Reading side-chain swaps in a minibinder for chorismate mutase

The target is chorismate mutase from Kaistiaceae, possibly one domain of the protein: MSKAPADCATKEDIRAEIDRLDGELIGLLASRFGYVRRMAELKASPEEAVVPARIDEVLSHVAARAGTAGLDPDLARSLWSKLIDWNIAFERKAIAERTGGN

The starting binder is an 80-residue minibinder: SREELKAQLLEVIEEAEELIEELEALGDEEGAARMRKQLNNAKMVYNGNYTESQIRMFIEIAEELIEELRKRAAALRAAQ

Here is the predicted structure of the unmutated complex.
């Protein structure tokens, strides 16, 4: 079972827990991406891949949740900004291929 | 630079405004609506705190739509 940080006695204990958490994070990101793929199926044209108001909403939301959870809000914004960039690039390409635009 | 990207965005805004008028005059209400949405987005990006990467990506997307709708406008003019 997992060990709380205070219960880790060795570097190996800590690395094992970080590796476990990284696996969980990857699973969550993959699940999140499933909805990005579905969104690309629902959008009618490639220019819909960028929604500035939604970008603002997502970044504000994750920064606020990071602050509540004890994670640096700037780190959360940086990570999610990169994630959003990748999602937009994917949506743009997927929509174009489906609608015949390229 | 951010300054150069914002200058490009102002050019996109100007082009979008002109194209919307042309599309409406030609009866392409669907094209005009698509371009108007992107015009509103361009203004939001210009006034907001988006990264240079996000601004650049938006400009590319907006320019692709402008190119598409200009071709549509040309085809409509030729048909009239």
């Amino acid at each position: 079972m997992s060990k709380a940080p205070a219960d880790c006695a060795t570097k190996e204990d800590i690395r094992a827990e970080i590796d476990r958490l990284d696996g969980e994070l990857i699973g969550l990101l993959a699940s999140r991406f499933g909805y990005v793929r579905r969104m690309a199926e629902l959008k009618a044209s490639p220019e819909e891949a960028v929604v500035p108001a939604r970008i603002d909403e997502v970044l504000s939301h994750v920064a606020a949740r990071a602050g509540t959870a004890g994670l640096d809000p700037d780190l959360a914004r940086s990570l999610w900004s990169k994630l959003i960039d990748w999602n937009i690039a994917f949506e743009r390409k997927a929509i174009a291929e489906r609608t015949g635009g390229n | 630079s951010r300054e150069e990207l914002k200058a490009q965005l102002l050019e996109v805004i100007e082009e979008a405004e002109e194209l919307i008028e042309e599309l409406e005059a030609l009866g392409d209400e669907e094209g005009a609506a698509r371009m108007r949405k992107q015009l509103n987005n361009a203004k939001m990006v210009y006034n907001g705190n988006y990264t240079e990467s996000q601004i650049r990506m938006f400009i590319e997307i907006a320019e692709e739509l402008i190119e598409e709708l200009r071709k549509r406008a040309a085809a409509l003019r030729a048909a009239q």

The site is mostly helical. It mixes nonpolar target residues such as Val50, Pro52, Ile55 and Ile88 with charged ones such as Glu47, Asp56, Asp85 and Arg92. The binder faces it with helix 2, helix 3 and the loop between them. All structures and binding outcomes here are computer predictions, not measurements. Each round alters the parent, meaning the best design so far, and is judged against it.

1. Problem: Determine whether predicted binding rises after swapping arginine 34 to isoleucine and asparagine 41 to proline in binder helix 2. Solution: No, it falls steeply. In the parent, Arg34 forms a salt bridge with target Glu47, and Asn41 rests against target Pro52. The variant cannot be placed reliably. Lost charge or a proline-distorted helix could be responsible, but the pair does not separate them. The parent stays.

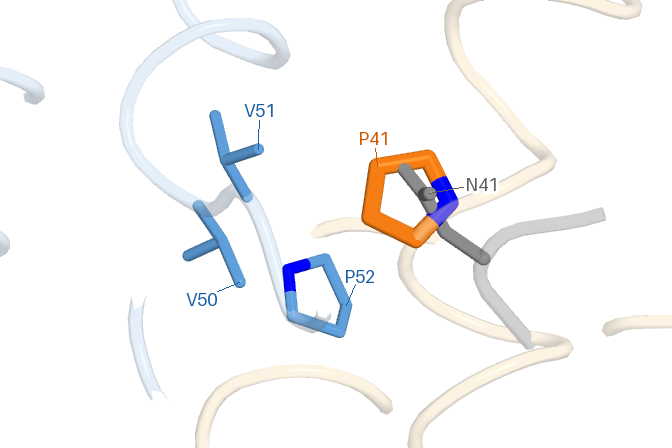
Asparagine 41 to proline, overlaid on the parent's pose, with the old side chain gray, the new one orange, and target Val50, Val51 and Pro52 blue. The close-ups each come from a single predicted structure, whose polar contacts are dashed; only those that persist from model to model count as bonds in the text.

2. Problem: Does swapping binder arginine 34 to histidine leave predicted binding intact? Solution: No, it impairs binding severely, and the swap is dropped. No dependable bound arrangement emerges. Histidine is shorter than arginine and mostly uncharged, so it probably cannot replace the salt bridge to target Glu47.

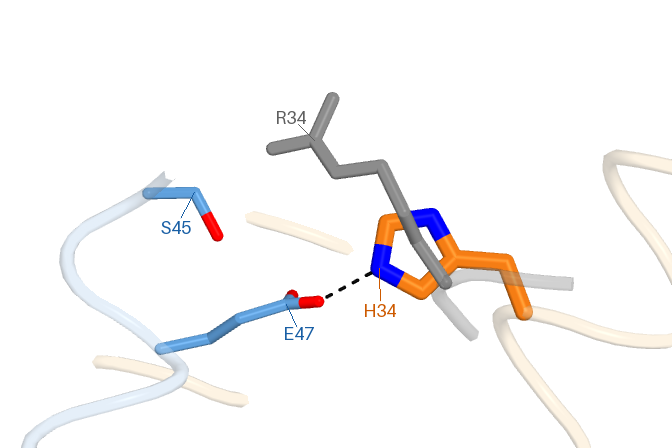
Arginine 34 to histidine, beside target Ser45 and Glu47.

3. Problem: Give a verdict on glutamine 54 to serine in binder helix 3: tighter, looser, or the same predicted binding? Solution: Looser, so the parent stands. Its Gln54 hydrogen-bonds to target Ser81 and Asp85. Serine is also polar but may be too short to span the gap, though the variant's placement is too uncertain to confirm this.

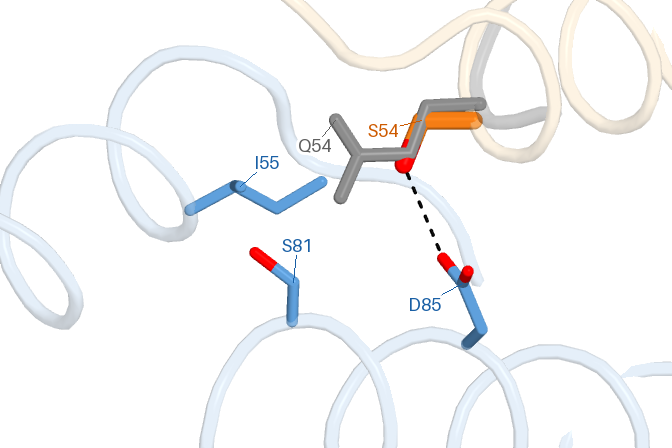
Glutamine 54 to serine, with target Ile55, Ser81 and Asp85.

4. Problem: Suppose a swap of glutamate 64 to leucine were present in helix 3. Would this design be a poorer predicted binder? Solution: Yes, a poorer one. Binder Glu64 makes a salt bridge with target Arg92, which leucine only grazes. A nonpolar side chain seems a poor neighbor for that positive charge, and glutamate stays.

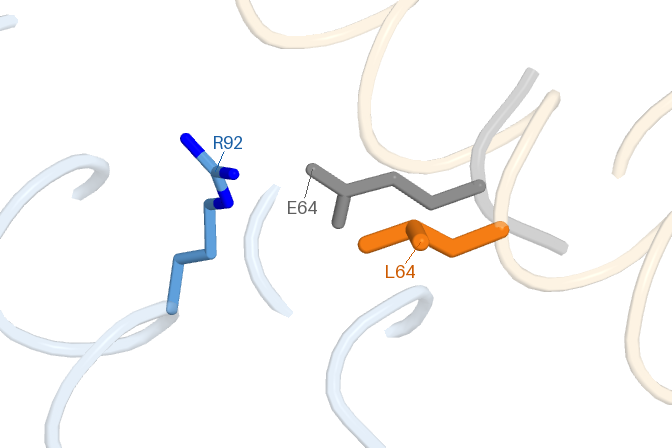
Glutamate 64 to leucine, next to target Arg92.

5. Problem: Say whether swapping binder asparagine 41 to methionine hurts or helps predicted binding. Solution: It hurts, and asparagine is retained. The parent's Asn41 lies against target Pro52. Methionine might look like a good partner for that nonpolar ring, yet the variant finds no convincing position on the target. Its extra length may be hard to accommodate.

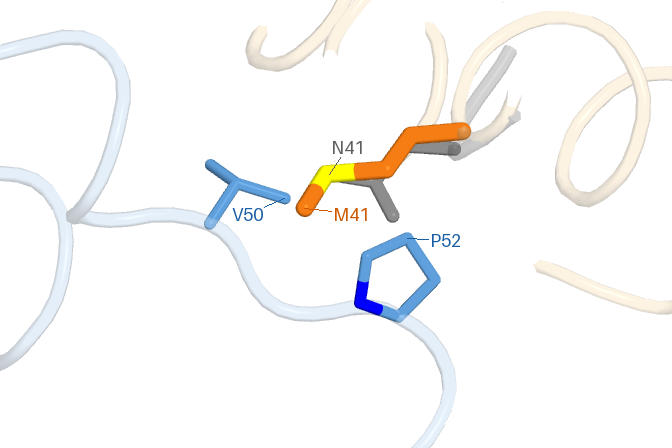
Asparagine 41 to methionine, near target Val50 and Pro52.

6. Problem: Determine whether predicted binding rises after isoleucine 61 to valine in binder helix 3. Solution: Yes, it rises. Valine, smaller by one carbon, touches target Glu47, Val50 and Arg92 just as isoleucine does, while binder Gln54 loses its hydrogen bond to target Asp85. These contacts do not explain the gain, though a smaller side chain may fit more easily. Val61 is carried forward.

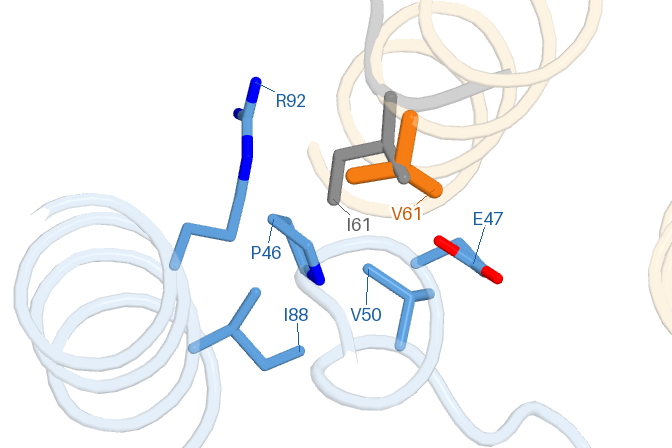
Isoleucine 61 to valine, among target Pro46, Glu47, Val50, Ile88 and Arg92.

7. Problem: Do glutamine 54 to tyrosine and methionine 57 to valine, both in binder helix 3, leave predicted binding intact? Solution: No, they impair it. Position 54 trades a hydrogen bond to target Ser81 for packing against target Pro52, Ile55 and Ile88. Position 57 leaves target Asp85 and Ile88 for Arg92, and binder Tyr50 loses touch with target Ile55. The new packing apparently fails to repay these losses, but neither swap can be blamed alone. Both are discarded.

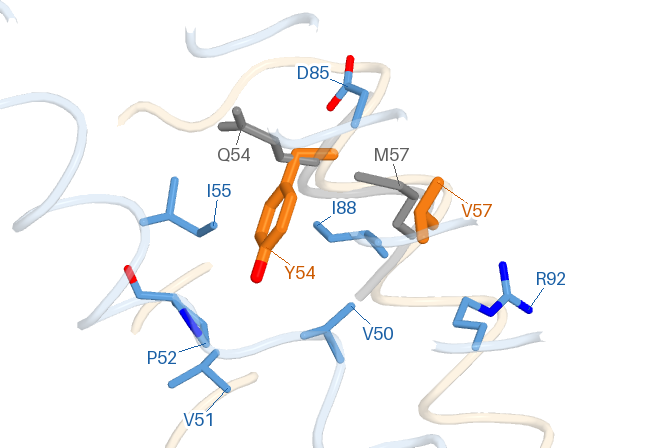
Glutamine 54 to tyrosine and methionine 57 to valine, with target residues including Pro52, Ile55, Asp85, Ile88 and Arg92.

8. Problem: Give a verdict on binder arginine 34 to lysine with serine 53 to alanine: tighter, looser, or the same predicted binding? Solution: Much looser, so neither is kept. Lys34 still forms a salt bridge with target Glu47. In helix 3, Ala53 lacks the hydroxyl that bonds serine to target Asp85, although binder Gln54 regains its own bond there. The contacts hardly explain so large a drop, which could reflect the missing hydroxyl, the loss of arginine's broad charged tip, or both.

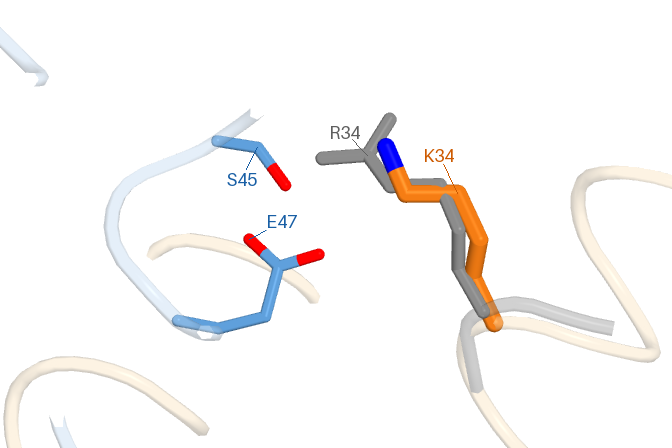
Arginine 34 to lysine, beside target Ser45 and Glu47.

9. Problem: Suppose helix 2 carried alanine 33 to aspartate and methionine 44 to glutamate. Would the binder be expected to become poorer? Solution: Yes, poorer. Position 33 has no lasting target contact either way. Met44 lies against target Pro52 and Ala53, which Glu44 scarcely reaches. Binder Gln54 also loses its bond to target Ser81, and binder Met57 its contact with target Asp85. Charge beside a nonpolar patch is a plausible cause, though Asp33 may contribute. The parent is unchanged.

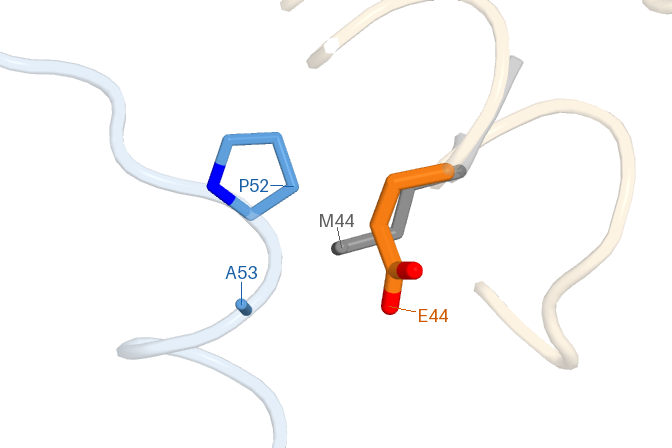
Methionine 44 to glutamate, near target Pro52 and Ala53.

10. Problem: Say whether tyrosine 50 to leucine in the binder's loop, with serine 53 to asparagine in helix 3, hurts or helps predicted binding. Solution: It helps. Leu50 keeps tyrosine's packing against target Pro52 and Ile55 but gives up its contact with Asp56 and its hydrogen bond to the Pro52 backbone. Binder Asn53 preserves the bond to target Asp85, and binder Gln54 bonds there again. Leucine may suit the nonpolar patch better, though this round cannot divide the credit. Both swaps enter the parent.

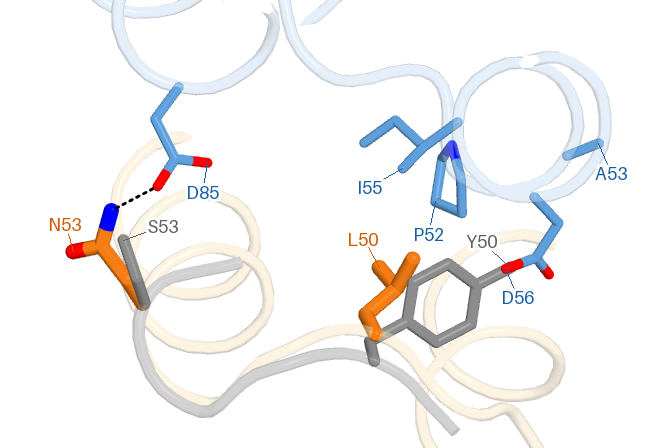
Tyrosine 50 to leucine and serine 53 to asparagine, with target Pro52, Ala53, Ile55, Asp56 and Asp85.

11. Problem: Determine whether predicted binding rises after swapping binder arginine 34 to glycine and phenylalanine 58 to tyrosine. Solution: No, it falls sharply, and both are rejected. The variant's docking is uncertain. Glycine has no side chain to pair with target Glu47 and can loosen a helix, while tyrosine adds a hydroxyl where Phe58, in helix 3, meets target Val50. Given round 2, losing arginine may suffice, so tyrosine's effect remains unknown.

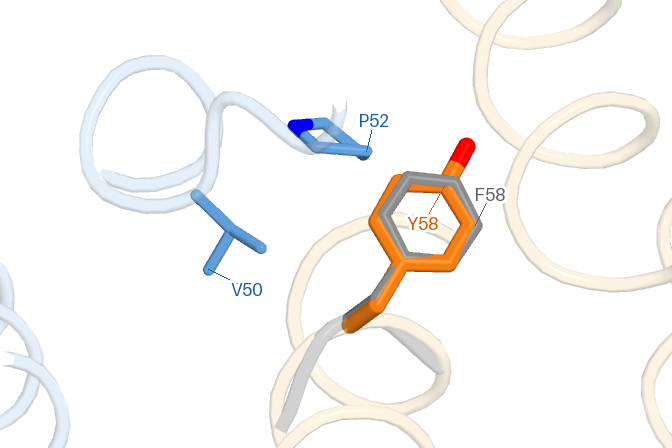
Phenylalanine 58 to tyrosine, near target Val50 and Pro52.

12. Problem: Does valine 45 to alanine in binder helix 2 leave predicted binding intact? Solution: Yes, and it improves it. Alanine still sits against target Pro52, and the binder's loop gains a backbone hydrogen bond between Asn49 and target Asp56. The smaller side chain may let the loop settle closer, and alanine also favors helices more than valine does. Ala45 joins the parent.

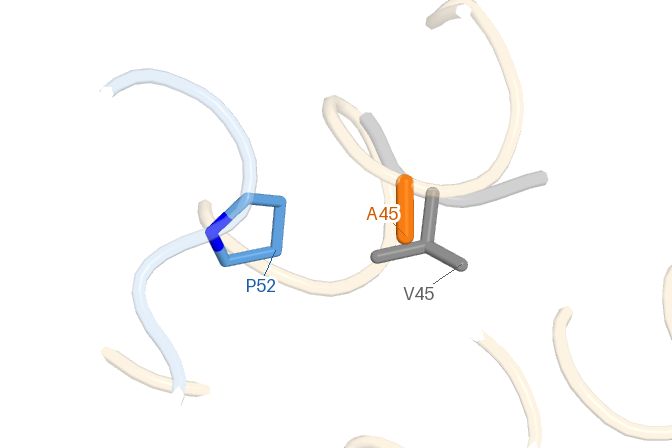
Valine 45 to alanine, beside target Pro52.

13. Problem: Give a verdict on binder glutamate 64 to aspartate: tighter, looser, or the same predicted binding? Solution: About the same, so Glu64 stays. The shorter aspartate loses the salt bridge and only brushes target Arg92. Leucine loses that bridge too and fares worse in round 4, on an earlier parent, which suggests that negative charge or polarity matters more here than close pairing.

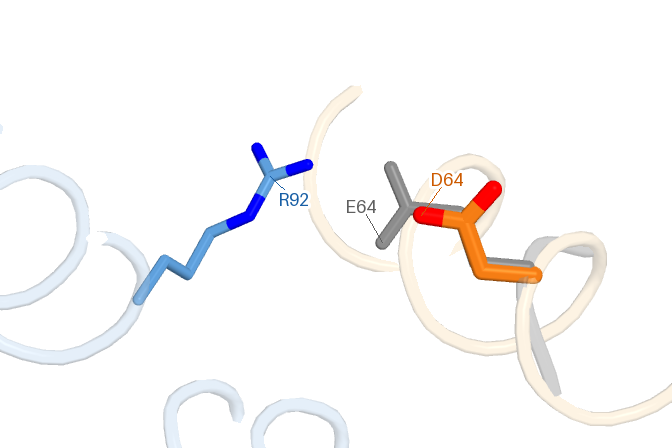
Glutamate 64 to aspartate, next to target Arg92.

14. Problem: Suppose the loop carried leucine 50 to tyrosine. Would this design be a poorer predicted binder? Solution: Yes, a far poorer one. Tyr50 keeps target Pro52 and hydrogen-bonds to target Asp56, but leaves target Ile55. Binder Ala45 loses target Pro52, and the Asn49 backbone bond disappears. New contacts from binder Asn41, Met44 and Phe58, to target Val50, Pro52 and Ile55 respectively, apparently do not compensate. This lone reversal supports leucine itself, perhaps because the larger ring displaces the loop. Leu50 remains.

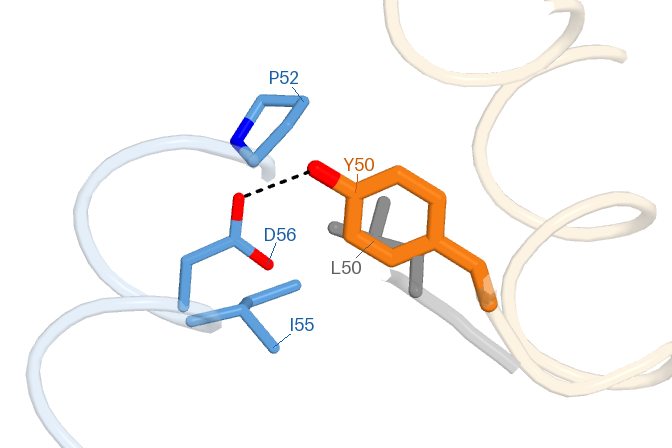
Leucine 50 to tyrosine, with target Pro52, Ile55 and Asp56.

15. Problem: Say whether swapping binder arginine 34 to asparagine and methionine 57 to isoleucine hurts or helps predicted binding. Solution: It hurts badly. The salt bridge to target Glu47 becomes a plain hydrogen bond. Ile57, like valine earlier, meets target Arg92 instead of Asp85 and Ile88, and binder Val61 parts from target Val50. Lost charge and lost reach may both contribute. Neither swap is kept.

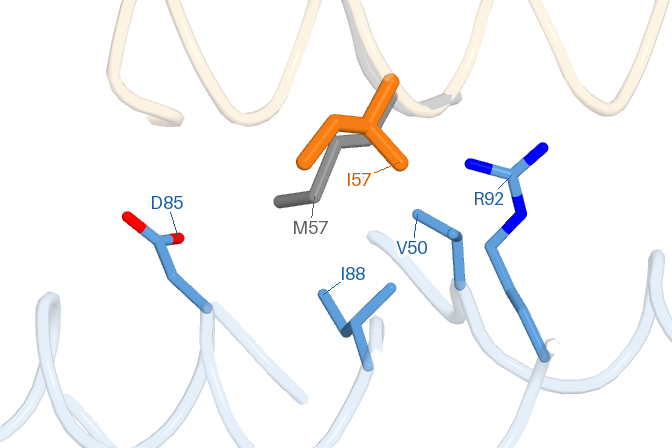
Methionine 57 to isoleucine, among target Val50, Asp85, Ile88 and Arg92.

16. Problem: Determine whether predicted binding rises after swapping binder arginine 34 to tyrosine. Solution: No, it falls a long way. Tyrosine lies against target Glu47 and hydrogen-bonds to it and to target Ser45, but offers no salt bridge. Neutral contacts seem unable to replace arginine's pairing with this acid, so Arg34 stays.

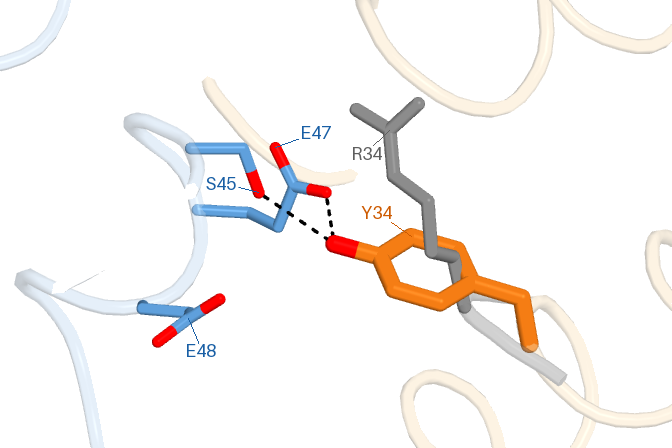
Arginine 34 to tyrosine, beside target Ser45, Glu47 and Glu48.

17. Problem: Does swapping binder alanine 45 to methionine leave predicted binding intact? Solution: No, it impairs it greatly. Methionine still touches target Pro52, as binder Met44 now does, and binder Leu50 reaches target Asp56. However, binder Phe58 loses target Pro52, and the Asn49 backbone bond breaks. With alanine ahead of both valine and methionine, bulk here probably props the surfaces apart. Ala45 is retained.

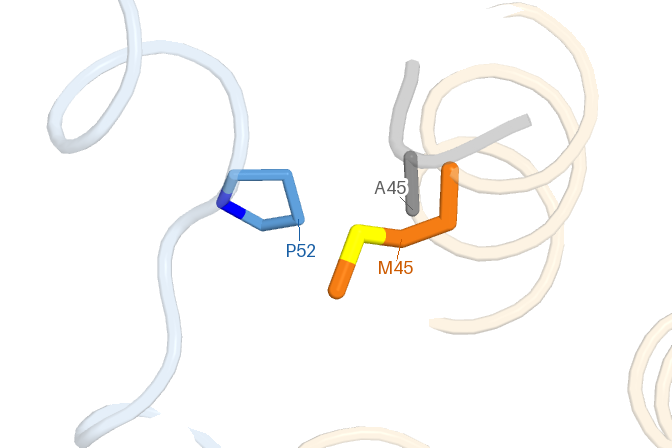
Alanine 45 to methionine, beside target Pro52.

18. Problem: Give a verdict on asparagine 49 to histidine in the binder's loop: tighter, looser, or the same predicted binding? Solution: Essentially the same. Either residue bonds to target Asp56 through its own backbone, which likely explains why the side chain makes little difference. The parent keeps Asn49.

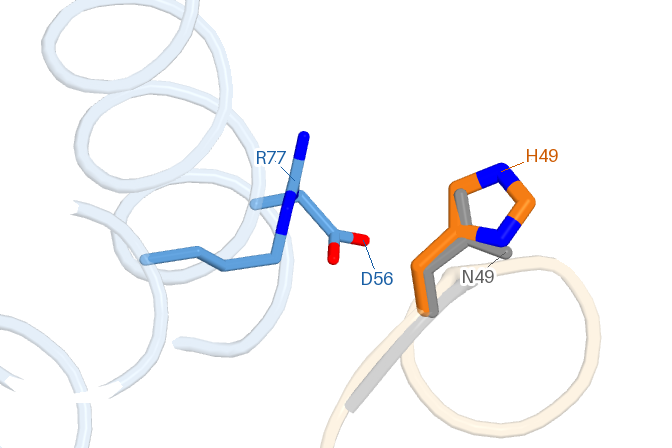
Asparagine 49 to histidine, near target Asp56 and Arg77.

The best design carries valine 45 to alanine, tyrosine 50 to leucine, serine 53 to asparagine and isoleucine 61 to valine. Its interface is confidently modelled, and it is predicted to bind far better than the start: SREELKAQLLEVIEEAEELIEELEALGDEEGAARMRKQLNNAKMAYNGNLTENQIRMFIEVAEELIEELRKRAAALRAAQ

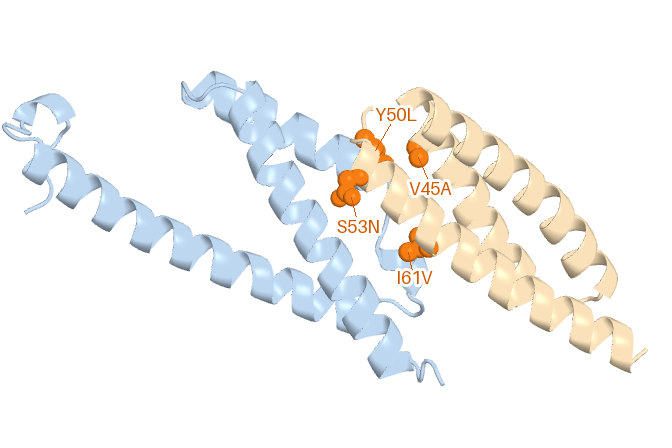
The whole final complex, with the target pale blue, the binder pale orange and the side chains that differ from the start as orange spheres.

For this target, the predictions favor arginine at binder position 34, opposite target Glu47. Every variant without it does far worse, although only histidine and tyrosine are tested alone. Around target Pro52 and Ile55 they favor modest side chains on the binder: alanine at 45, leucine at 50 and asparagine at 41, with the backbone at 49 free to reach target Asp56.

Along binder helix 3, the favored design offers polar amides at 53 and 54 to target Asp85, with Gln54 also reaching target Ser81. It places methionine at 57 against target Ile88, phenylalanine at 58 and a compact valine at 61 against target Val50, and acids at 60 and 64 near target Arg92. The case for binder Met44, Asn53, Met57 and Phe58 rests on paired swaps, and Glu60 is untested. The predictions argue against bulk at 45, tyrosine at 50, methionine at 41, a short side chain at 54 and a nonpolar one at 64, even when such a swap brings new contacts.